Side-chain swaps in a nanobody against a BolA family regulator

The target was a BolA family transcriptional regulator from Haloferacales, possibly a single domain of the full protein. The site spanned several strands and the helices and loops beside them, mixing nonpolar side chains with many acidic ones.

Target sequence: MDVSEIESLIEDGIEDAEATVSRPRSYDKNYEDSHFAAVVVSPAFDGKSLVQQHQLVYDSLGEKMTNEVHALEIKTYTPEEYAELEE

Starting nanobody (VHH, 119 residues): QVQLVESGGGLVQAGGSLRLSCGASGTISRLFFMGWYRQASGKQRELVASIFRNGITYYADSVKGRFTISRDNAKNTVYLQMNSLKPEDTAVYYCKAIYIEGFGQRPYWGQGTQVTVSS

Modelled complex:
């Protein structure tokens, strides 16, 4: 799968979401290219636990989560949380 | 490396308007978030308005209906149109941008521009 395809699935599956997906291990040519990382911002995360927020991301991928995406590292934020983000 | 440069601050009478600009230069990283913050003397810095790449905006309650954030992606510039200014809006205004590189988020701040609203 392409990163843009995963971004689209997440953004389609979660209300007003913006997703940015990358391959954090792309520097290692010998590893599978099915390992991804996602940063997702949505108001739909407000009032949810971290587990619930990540489940929304997994749900948006459906069958592809186990068939085509072997590992997905996730960071989720509400817009307000993201605006307060510090290094 | 990203550098943010604010402009457009100054002294204005209550009821007046100012337009702040924040230009971003530097890396090719995708811009995810840009926002305006302000810090009045003796207070904590607070978010005023923000805009995401997808166009979602947020405004502090104290500025809703008076301030408008907008973005020109071709110029890597965000604007804050401030109308109906009040003495309470007096503060140093800072621009913040968050660029995404891989899994990391890299926030950057401008130097600040003073806005002074006289009664």
């Amino acid at each position: 799968m392409d990163v843009s395809e995963i971004e689209s699935l997440i953004e389609d599956g979660i209300e007003d979401a913006e997703a940015t997906v990358s391959r954090p291990r792309s520097y290692d040519k010998n590893y599978e290219d099915s390992h991804f990382a996602a940063v997702v911002v949505s108001p739909a995360f407000d009032g949810k636990s971290l587990v619930q927020q990540h489940q929304l991301v997994y749900d948006s991928l459906g069958e592809k989560m186990t068939n085509e995406v072997h590992a997905l590292e996730i960071k989720t934020y509400t817009p307000e949380e993201y605006a307060e983000l510090e290094e | 490396q990203v550098q943010l440069v604010e402009s457009g601050g100054g002294l204005v009478q209550a009821g007046g308007s100012l337009r702040l600009s924040c230009g971003a230069s530097g890396t090719i990283s995708r811009l995810f978030f840009m926002g305006w913050y302000r810090q009045a003397s003796g207070k904590q810095r607070e978010l005023v308005a923000s805009i995401f790449r997808n166009g979602i905006t947020y405004y502090a309650d104290s500025v809703k209906g008076r301030f408008t954030i907008s973005r020109d992606n071709a110029k890597n510039t965000v604007y804050l149109q401030m109308n109906s200014l009040k003495p309470e809006d007096t503060a140093v205004y800072y621009c913040k941008a968050i660029y995404i590189e891989g899994f990391g988020q890299r926030p950057y701040w401008g130097q600040g521009t003073q806005v002074t609203v006289s009664s």

All structures and binding effects came from computer modelling, and none was measured. Residues are numbered sequentially along each chain, without an antibody numbering scheme.

In the starting model, binder Phe32 and Phe33 in CDR1, Phe52 in CDR2 and Ile98 in CDR3 gathered around target Tyr82. CDR2 also ran alongside target Asp16 and Glu18, while CDR3 reached across the strands bearing Val39 and Lys75. Each mutant was made from, and compared with, the best design so far, called the reference.

1. I56L, in CDR2, left predicted affinity about the same. Binder Ile56 had rested against Asp16 in a target loop, and leucine did likewise. Moving the branch point of a nonpolar side chain apparently offered this acidic neighbour nothing new. The starting design remained the reference.

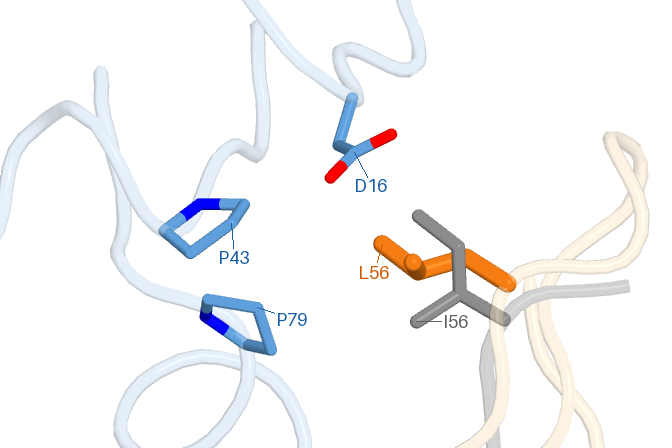
The I56L swap near target Asp16, Pro43 and Pro79, with the old side chain in gray, the new one in orange and target residues in blue. Here and below, any dashes link polar atoms that lie close in one sampled model; the description keeps to bonds found in a majority of the models.

2. K96T, in CDR3, was predicted to weaken binding. Binder Lys96 had hydrogen-bonded to the backbone of target Ala83 and Leu85, at the end of a helix. Threonine was probably too short to reach those carbonyls, though the mutant could not be placed reliably enough to show its contacts. Lys96 was retained.

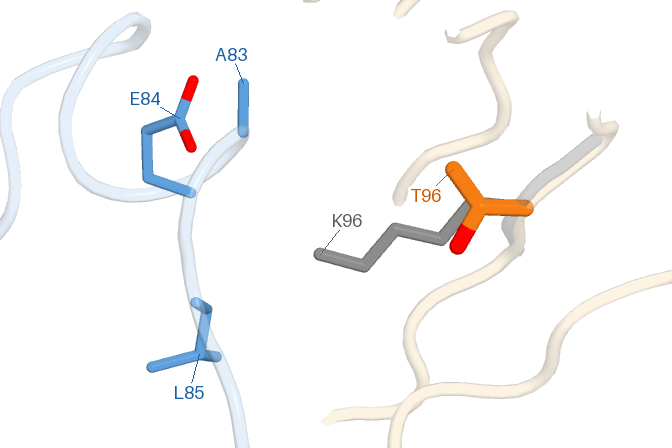
The K96T swap, laid onto the earlier design's pose, with target Ala83, Glu84 and Leu85.

3. With I56N, predicted affinity rose sharply. The binder's isoleucine contact with target Asp16 gave way to a hydrogen bond from Asn56 to target Glu18, and nearby binder Asn54 gained a hydrogen bond to target Glu11. An amide can donate hydrogen bonds to carboxylates, which plausibly suited this acidic patch better than either isoleucine or leucine. This mutant became the reference.

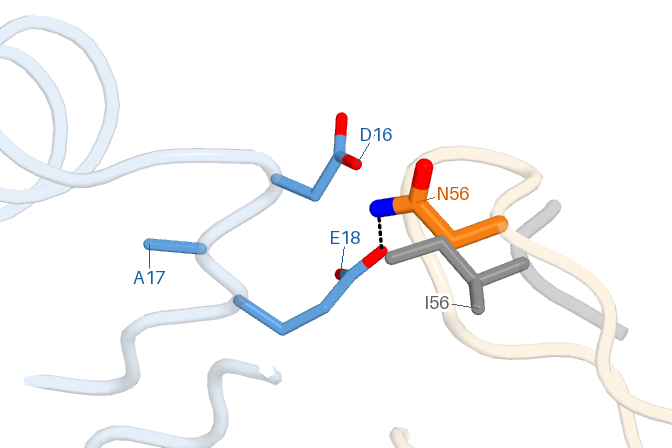
The I56N swap beside target Asp16, Ala17 and Glu18.

4. Q105E, in CDR3, lowered predicted affinity. Binder Gln105 had hydrogen-bonded to target Tyr82 and lain against Tyr82 and Leu85. Glutamate formed a salt bridge with target Lys75 and a hydrogen bond to Tyr77, but lost the bond to Tyr82. In CDR2, binder Asn54 and Asn56 also lost their bonds to target Glu11 and Glu18, respectively. These losses, or the cost of adding negative charge near an acidic surface, may have outweighed the salt bridge. The swap was dropped.

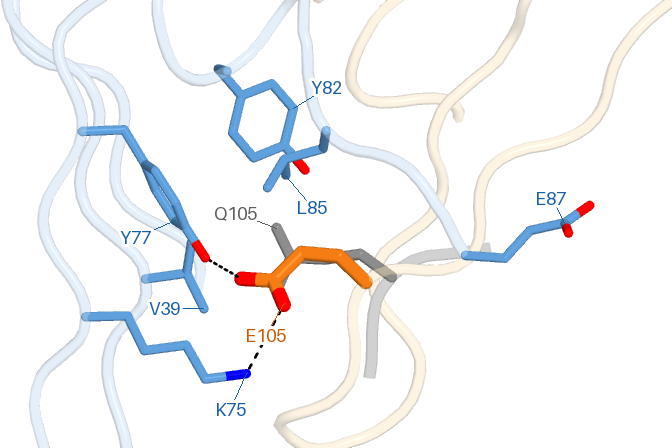
The Q105E swap among target Val39, Lys75, Tyr77, Tyr82, Leu85 and Glu87.

5. N54G, in CDR2, was predicted to strengthen binding. Removing the side chain cost its hydrogen bonds to target Glu11 and Glu18, but the backbone bond to Glu18 survived, and the backbones of binder Gly55 and Asn56 now bonded to Glu18 too. Binder Phe32 gained contact with target Thr20, while binder Phe103 lost a backbone bond to target Lys75. Glycine's conformational freedom may have let the loop curl more closely around the carboxylate. The new reference carried I56N and N54G.

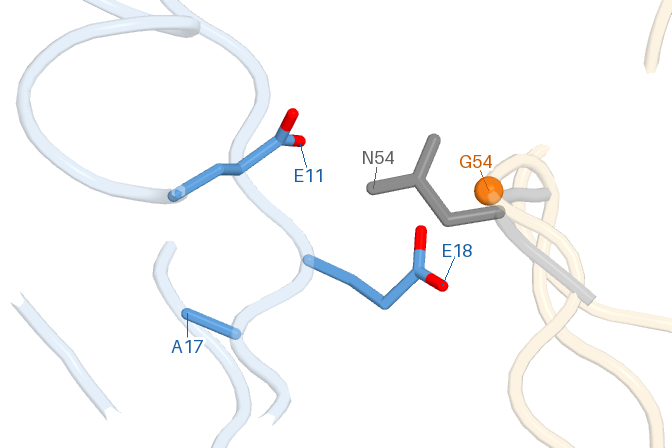
The N54G swap next to target Glu11, Ala17 and Glu18.

6. Combining G54V and G55A in CDR2 with P107D in CDR3 made predicted affinity fall steeply. Both binder glycines had bonded to target Glu18 through their backbones, and binder Pro107 had touched target Glu86 and Glu87. No dependable binding geometry emerged for the mutant. Added side chains could have strained the turn, and aspartate could have repelled the glutamates, but these effects were not separated. None of the swaps was kept.

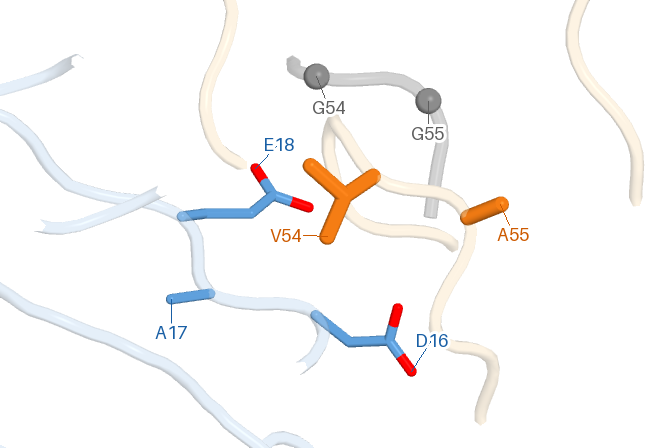
The G54V and G55A swaps with target Asp16, Ala17 and Glu18.

7. F52N and R53K in CDR2, together with R106N in CDR3, were predicted to weaken binding greatly. Binder Phe52 had contacted target Glu18, Val41, Pro79 and Tyr82, and binder Arg53 had bonded to the backbone of target Ala19. Binder Arg106 had no consistent partner. Loss of the aromatic ring was a plausible cause, but the mutant's placement was uncertain and no single swap could be blamed. The reference stood.

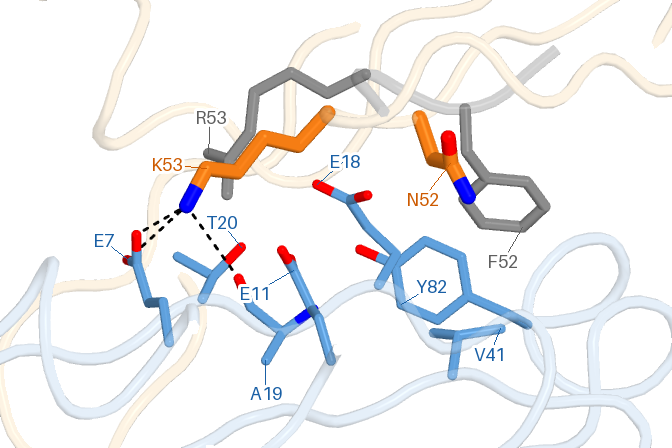
The R53K and F52N swaps with target Glu7, Glu11, Glu18, Ala19, Thr20, Val41 and Tyr82.

8. N56R and Y58K in CDR2, plus Q105E, brought a large fall in predicted affinity. Each new binder side chain found an opposite charge on the target: Arg56 paired with Asp16 and Glu18, Lys58 with Glu80, and Glu105 with Lys75. However, the backbone bonds from binder positions 55 and 56 to target Glu18 disappeared, as did binder Tyr58's contact with target Pro79 and binder Gln105's bond to target Tyr82. Surface salt bridges compete with water and may have been poor compensation. All three swaps were discarded.

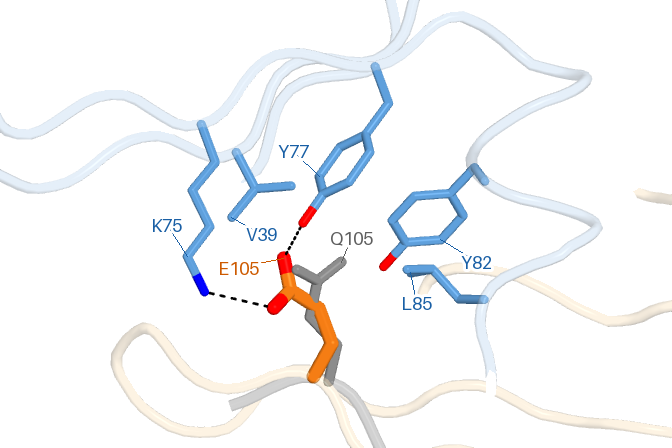
The Q105E swap with target Val39, Lys75, Tyr77, Tyr82 and Leu85.

9. F52L alone sharply reduced predicted affinity. Leucine still touched target Glu18 and Val41 but no longer reached Pro79 or Tyr82. Binder Phe32, Arg53 and Tyr58 also lost contacts with target Thr20, Ala19 and Pro79, respectively, although CDR2 made new hydrogen bonds to target Asp16 and Glu18. The phenyl ring seemed to bridge the target's strands and helix in a way the smaller leucine could not. Phe52 stayed.

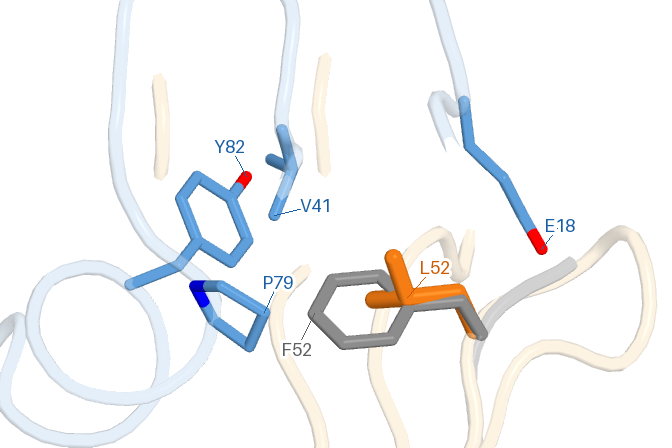
The F52L swap amid target Glu18, Val41, Pro79 and Tyr82.

10. Q105N made no appreciable difference to predicted binding. The shorter amide kept the hydrogen bond to target Tyr82 and the packing with Tyr82 and Leu85, while giving up glutamine's interactions with target Tyr77. Reaching Tyr77 therefore appeared dispensable in this setting. The reference was unchanged.

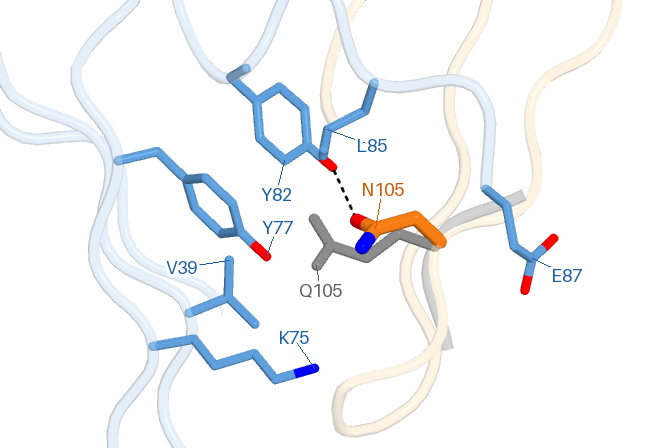
The Q105N swap near target Val39, Lys75, Tyr77, Tyr82, Leu85 and Glu87.

11. After F32L, in CDR1, predicted affinity held steady. Binder Phe32 had covered target Glu18, Thr20, Val41 and Tyr82, whereas leucine met only Tyr82. Backbone bonds from binder Gly55 and Asn56 to target Glu18 were also lost. New hydrogen bonds, from binder Asn56 to the backbone of target Asp16 and from binder Trp109 to target Glu86, may have balanced the losses. The swap was not carried forward.

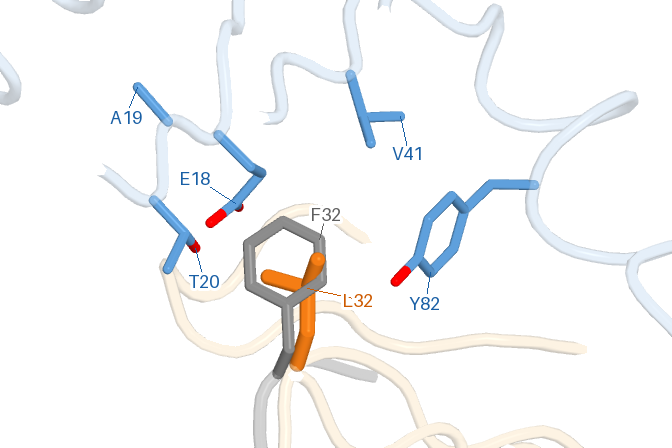
The F32L swap facing target Glu18, Ala19, Thr20, Val41 and Tyr82.

12. F103V, in CDR3, was predicted to bind about as well as the reference. The binder's ring had spread over target Ala37, Val39, Glu73, Ile74 and Lys75. Valine's packing was limited to Ala37, but its backbone hydrogen-bonded to Lys75. That bond may have offset the smaller footprint, or the ring may have contributed little. Phe103 remained in the reference.

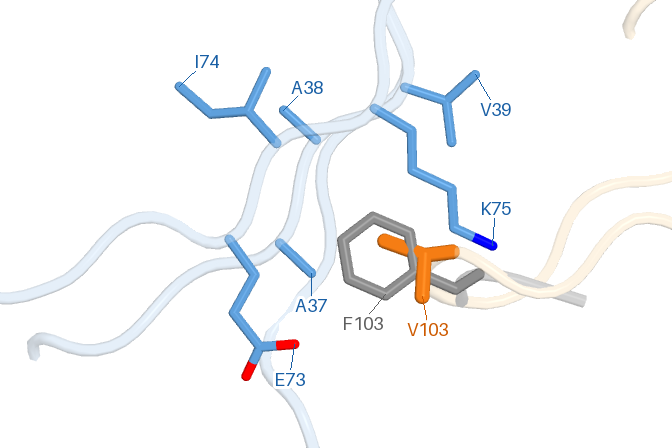
The F103V swap over target Ala37, Ala38, Val39, Glu73, Ile74 and Lys75.

13. With Y58L, in CDR2, predicted affinity fell. Leucine preserved tyrosine's contact with target Pro79 and also touched Glu80. Elsewhere, binder Asn56 gained a bond to the backbone of target Asp16, and binder Lys96 lost its bond to the backbone of target Ala83. That loss may have mattered, and a flat aromatic ring may also fit against proline better than a branched side chain does. The swap was set aside.

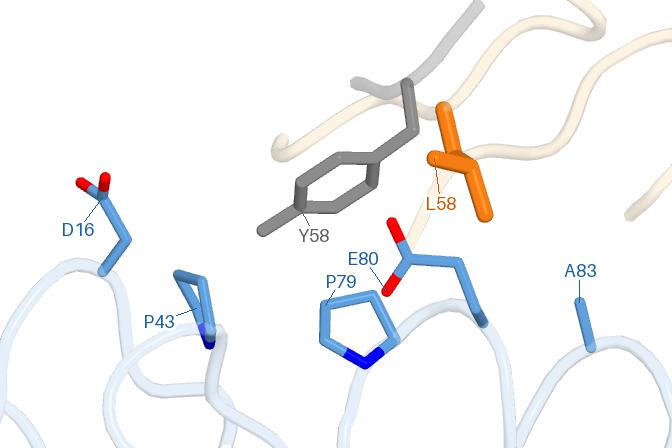
The Y58L swap with target Asp16, Pro43, Pro79, Glu80 and Ala83.

14. Y58E was also predicted to weaken binding. Glutamate still lay against target Pro79 but brought its negative charge close to target Glu80. Binder Asn56 and Gln105 gained contacts with target Asp16 and Val39, respectively, without rescuing the mutant. Repulsion probably contributed, although the fall with uncharged leucine suggested that losing the ring was itself costly. Tyr58 was kept.

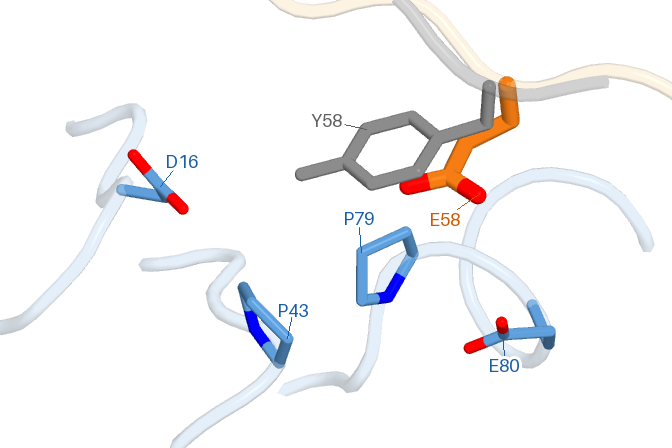
The Y58E swap with target Asp16, Pro43, Pro79 and Glu80.

15. F103L, Q105N and P107V, all in CDR3, together raised predicted affinity. Compared with phenylalanine, binder Leu103 lost target Val39 and Ile74 but gained Ala38 and a backbone hydrogen bond to Lys75. Binder Asn105 preserved the bonds to target Tyr77 and Tyr82, and Val107, like proline, lay against target Glu86 and Glu87. Binder Asn56 added a bond to the backbone of target Asp16. The loop may have settled more comfortably as a whole, but no swap could be credited individually, and Q105N alone had been neutral. All three entered the reference.

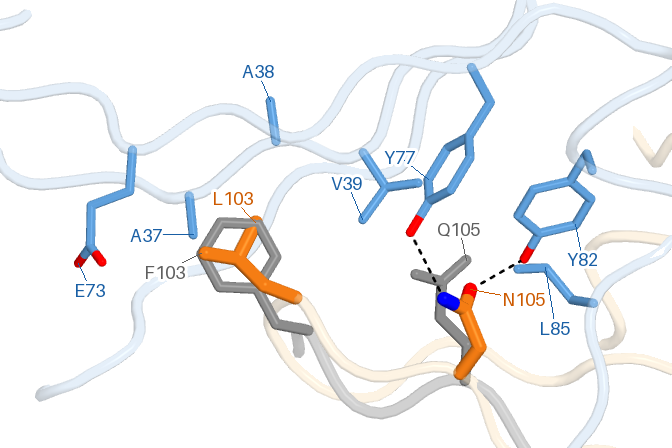
The F103L and Q105N swaps with target Ala37, Ala38, Val39, Glu73, Tyr77, Tyr82 and Leu85.

16. F33Y, in CDR1, left predicted binding essentially unchanged. Either ring sat against target Tyr82 and Ala83, and the added hydroxyl found no hydrogen-bond partner on the target. The shared ring presumably did the work, and the reference kept Phe33.

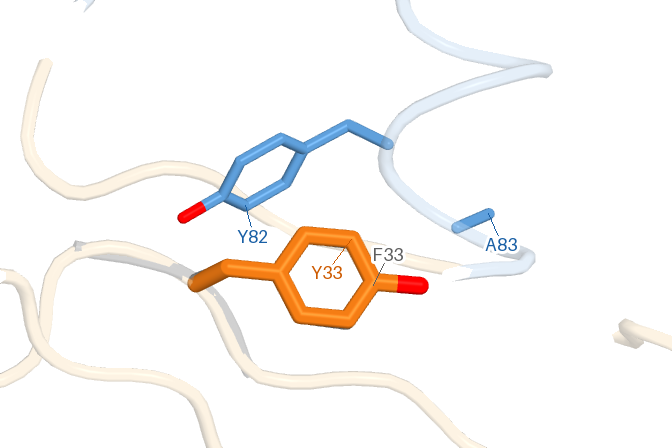
The F33Y swap beside target Tyr82 and Ala83.

17. F52L, repeated on the updated reference, again lowered predicted affinity, though less severely than before. Leucine once more held target Glu18 and Val41 while losing Pro79 and Tyr82. Binder Phe32, Leu47 and Tyr58 lost touch with target Ala19, Ala83 and Pro79, respectively. The recurring pattern supported the idea that Phe52 helped seat the binder against the helix. The swap was rejected.

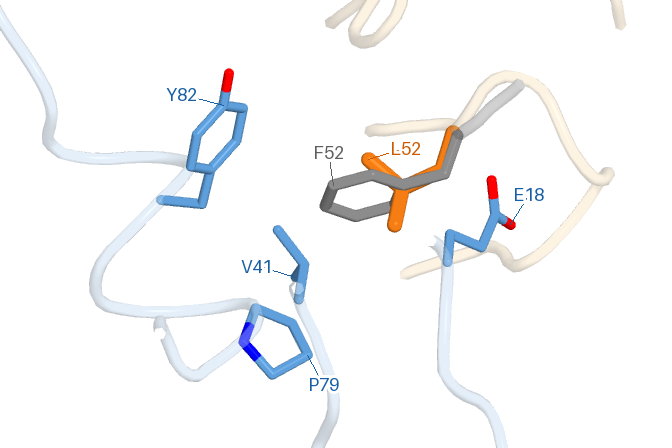
The F52L swap with target Glu18, Val41, Pro79 and Tyr82.

18. F52W and N56P in CDR2, with V107Y in CDR3, were predicted to weaken binding substantially. Tryptophan reached the same target residues as phenylalanine, and binder Tyr107 added contact with target Leu85 as binder Asn105 lost it. Binder Pro56 only grazed target Glu18, with none of asparagine's hydrogen bonds to Asp16 or Glu18. Proline lacks both a backbone NH and a side-chain donor, making it a likely contributor, but crowding by the larger rings could not be excluded. The reference was retained.

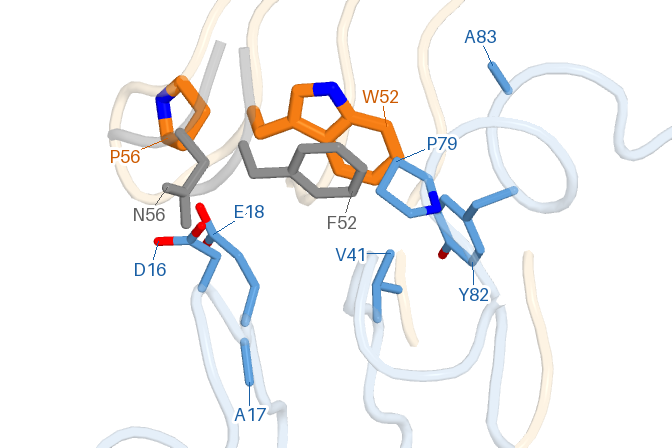
The F52W and N56P swaps with target Asp16, Ala17, Glu18, Val41, Pro79, Tyr82 and Ala83.

The best design was mutant 15, which carried N54G, I56N, F103L, Q105N and P107V. Its predicted affinity was far above that of the starting nanobody, and its interface was modelled with confidence.

Final sequence: QVQLVESGGGLVQAGGSLRLSCGASGTISRLFFMGWYRQASGKQRELVASIFRGGNTYYADSVKGRFTISRDNAKNTVYLQMNSLKPEDTAVYYCKAIYIEGLGNRVYWGQGTQVTVSS

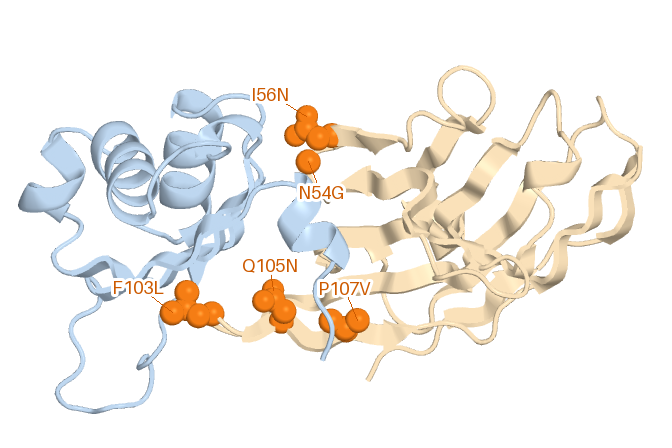
The whole final complex, with the target in pale blue, the binder in pale orange and side chains that differ from the start as orange spheres.

Overall, the predictions favored a nonpolar core around target Val41, Pro79 and Tyr82, bordered by hydrogen-bond donors. In the binder, that meant phenylalanine at 52 to span strand and helix, tyrosine at 58 against target Pro79, and lysine at 96 to reach the carbonyls at the helix end. Facing target Glu18, they favored glycine at 54 and asparagine at 56, in a turn that offered both backbone and side-chain donors. Binder positions 32, 33 and 103 were more forgiving, tolerating leucine, tyrosine and valine, respectively. The preferred CDR3 combined aliphatic side chains at 103 and 107 with a neutral amide at 105.

The predictions disfavored shrinking binder Phe52 or Lys96, replacing the ring at 58, and putting glutamate at 105. Combinations that placed valine, alanine, arginine or proline in the turn at 54 to 56 also fared poorly. Although the target was rich in charges, the mutants that added salt bridges while giving up existing hydrogen bonds had lower predicted affinity.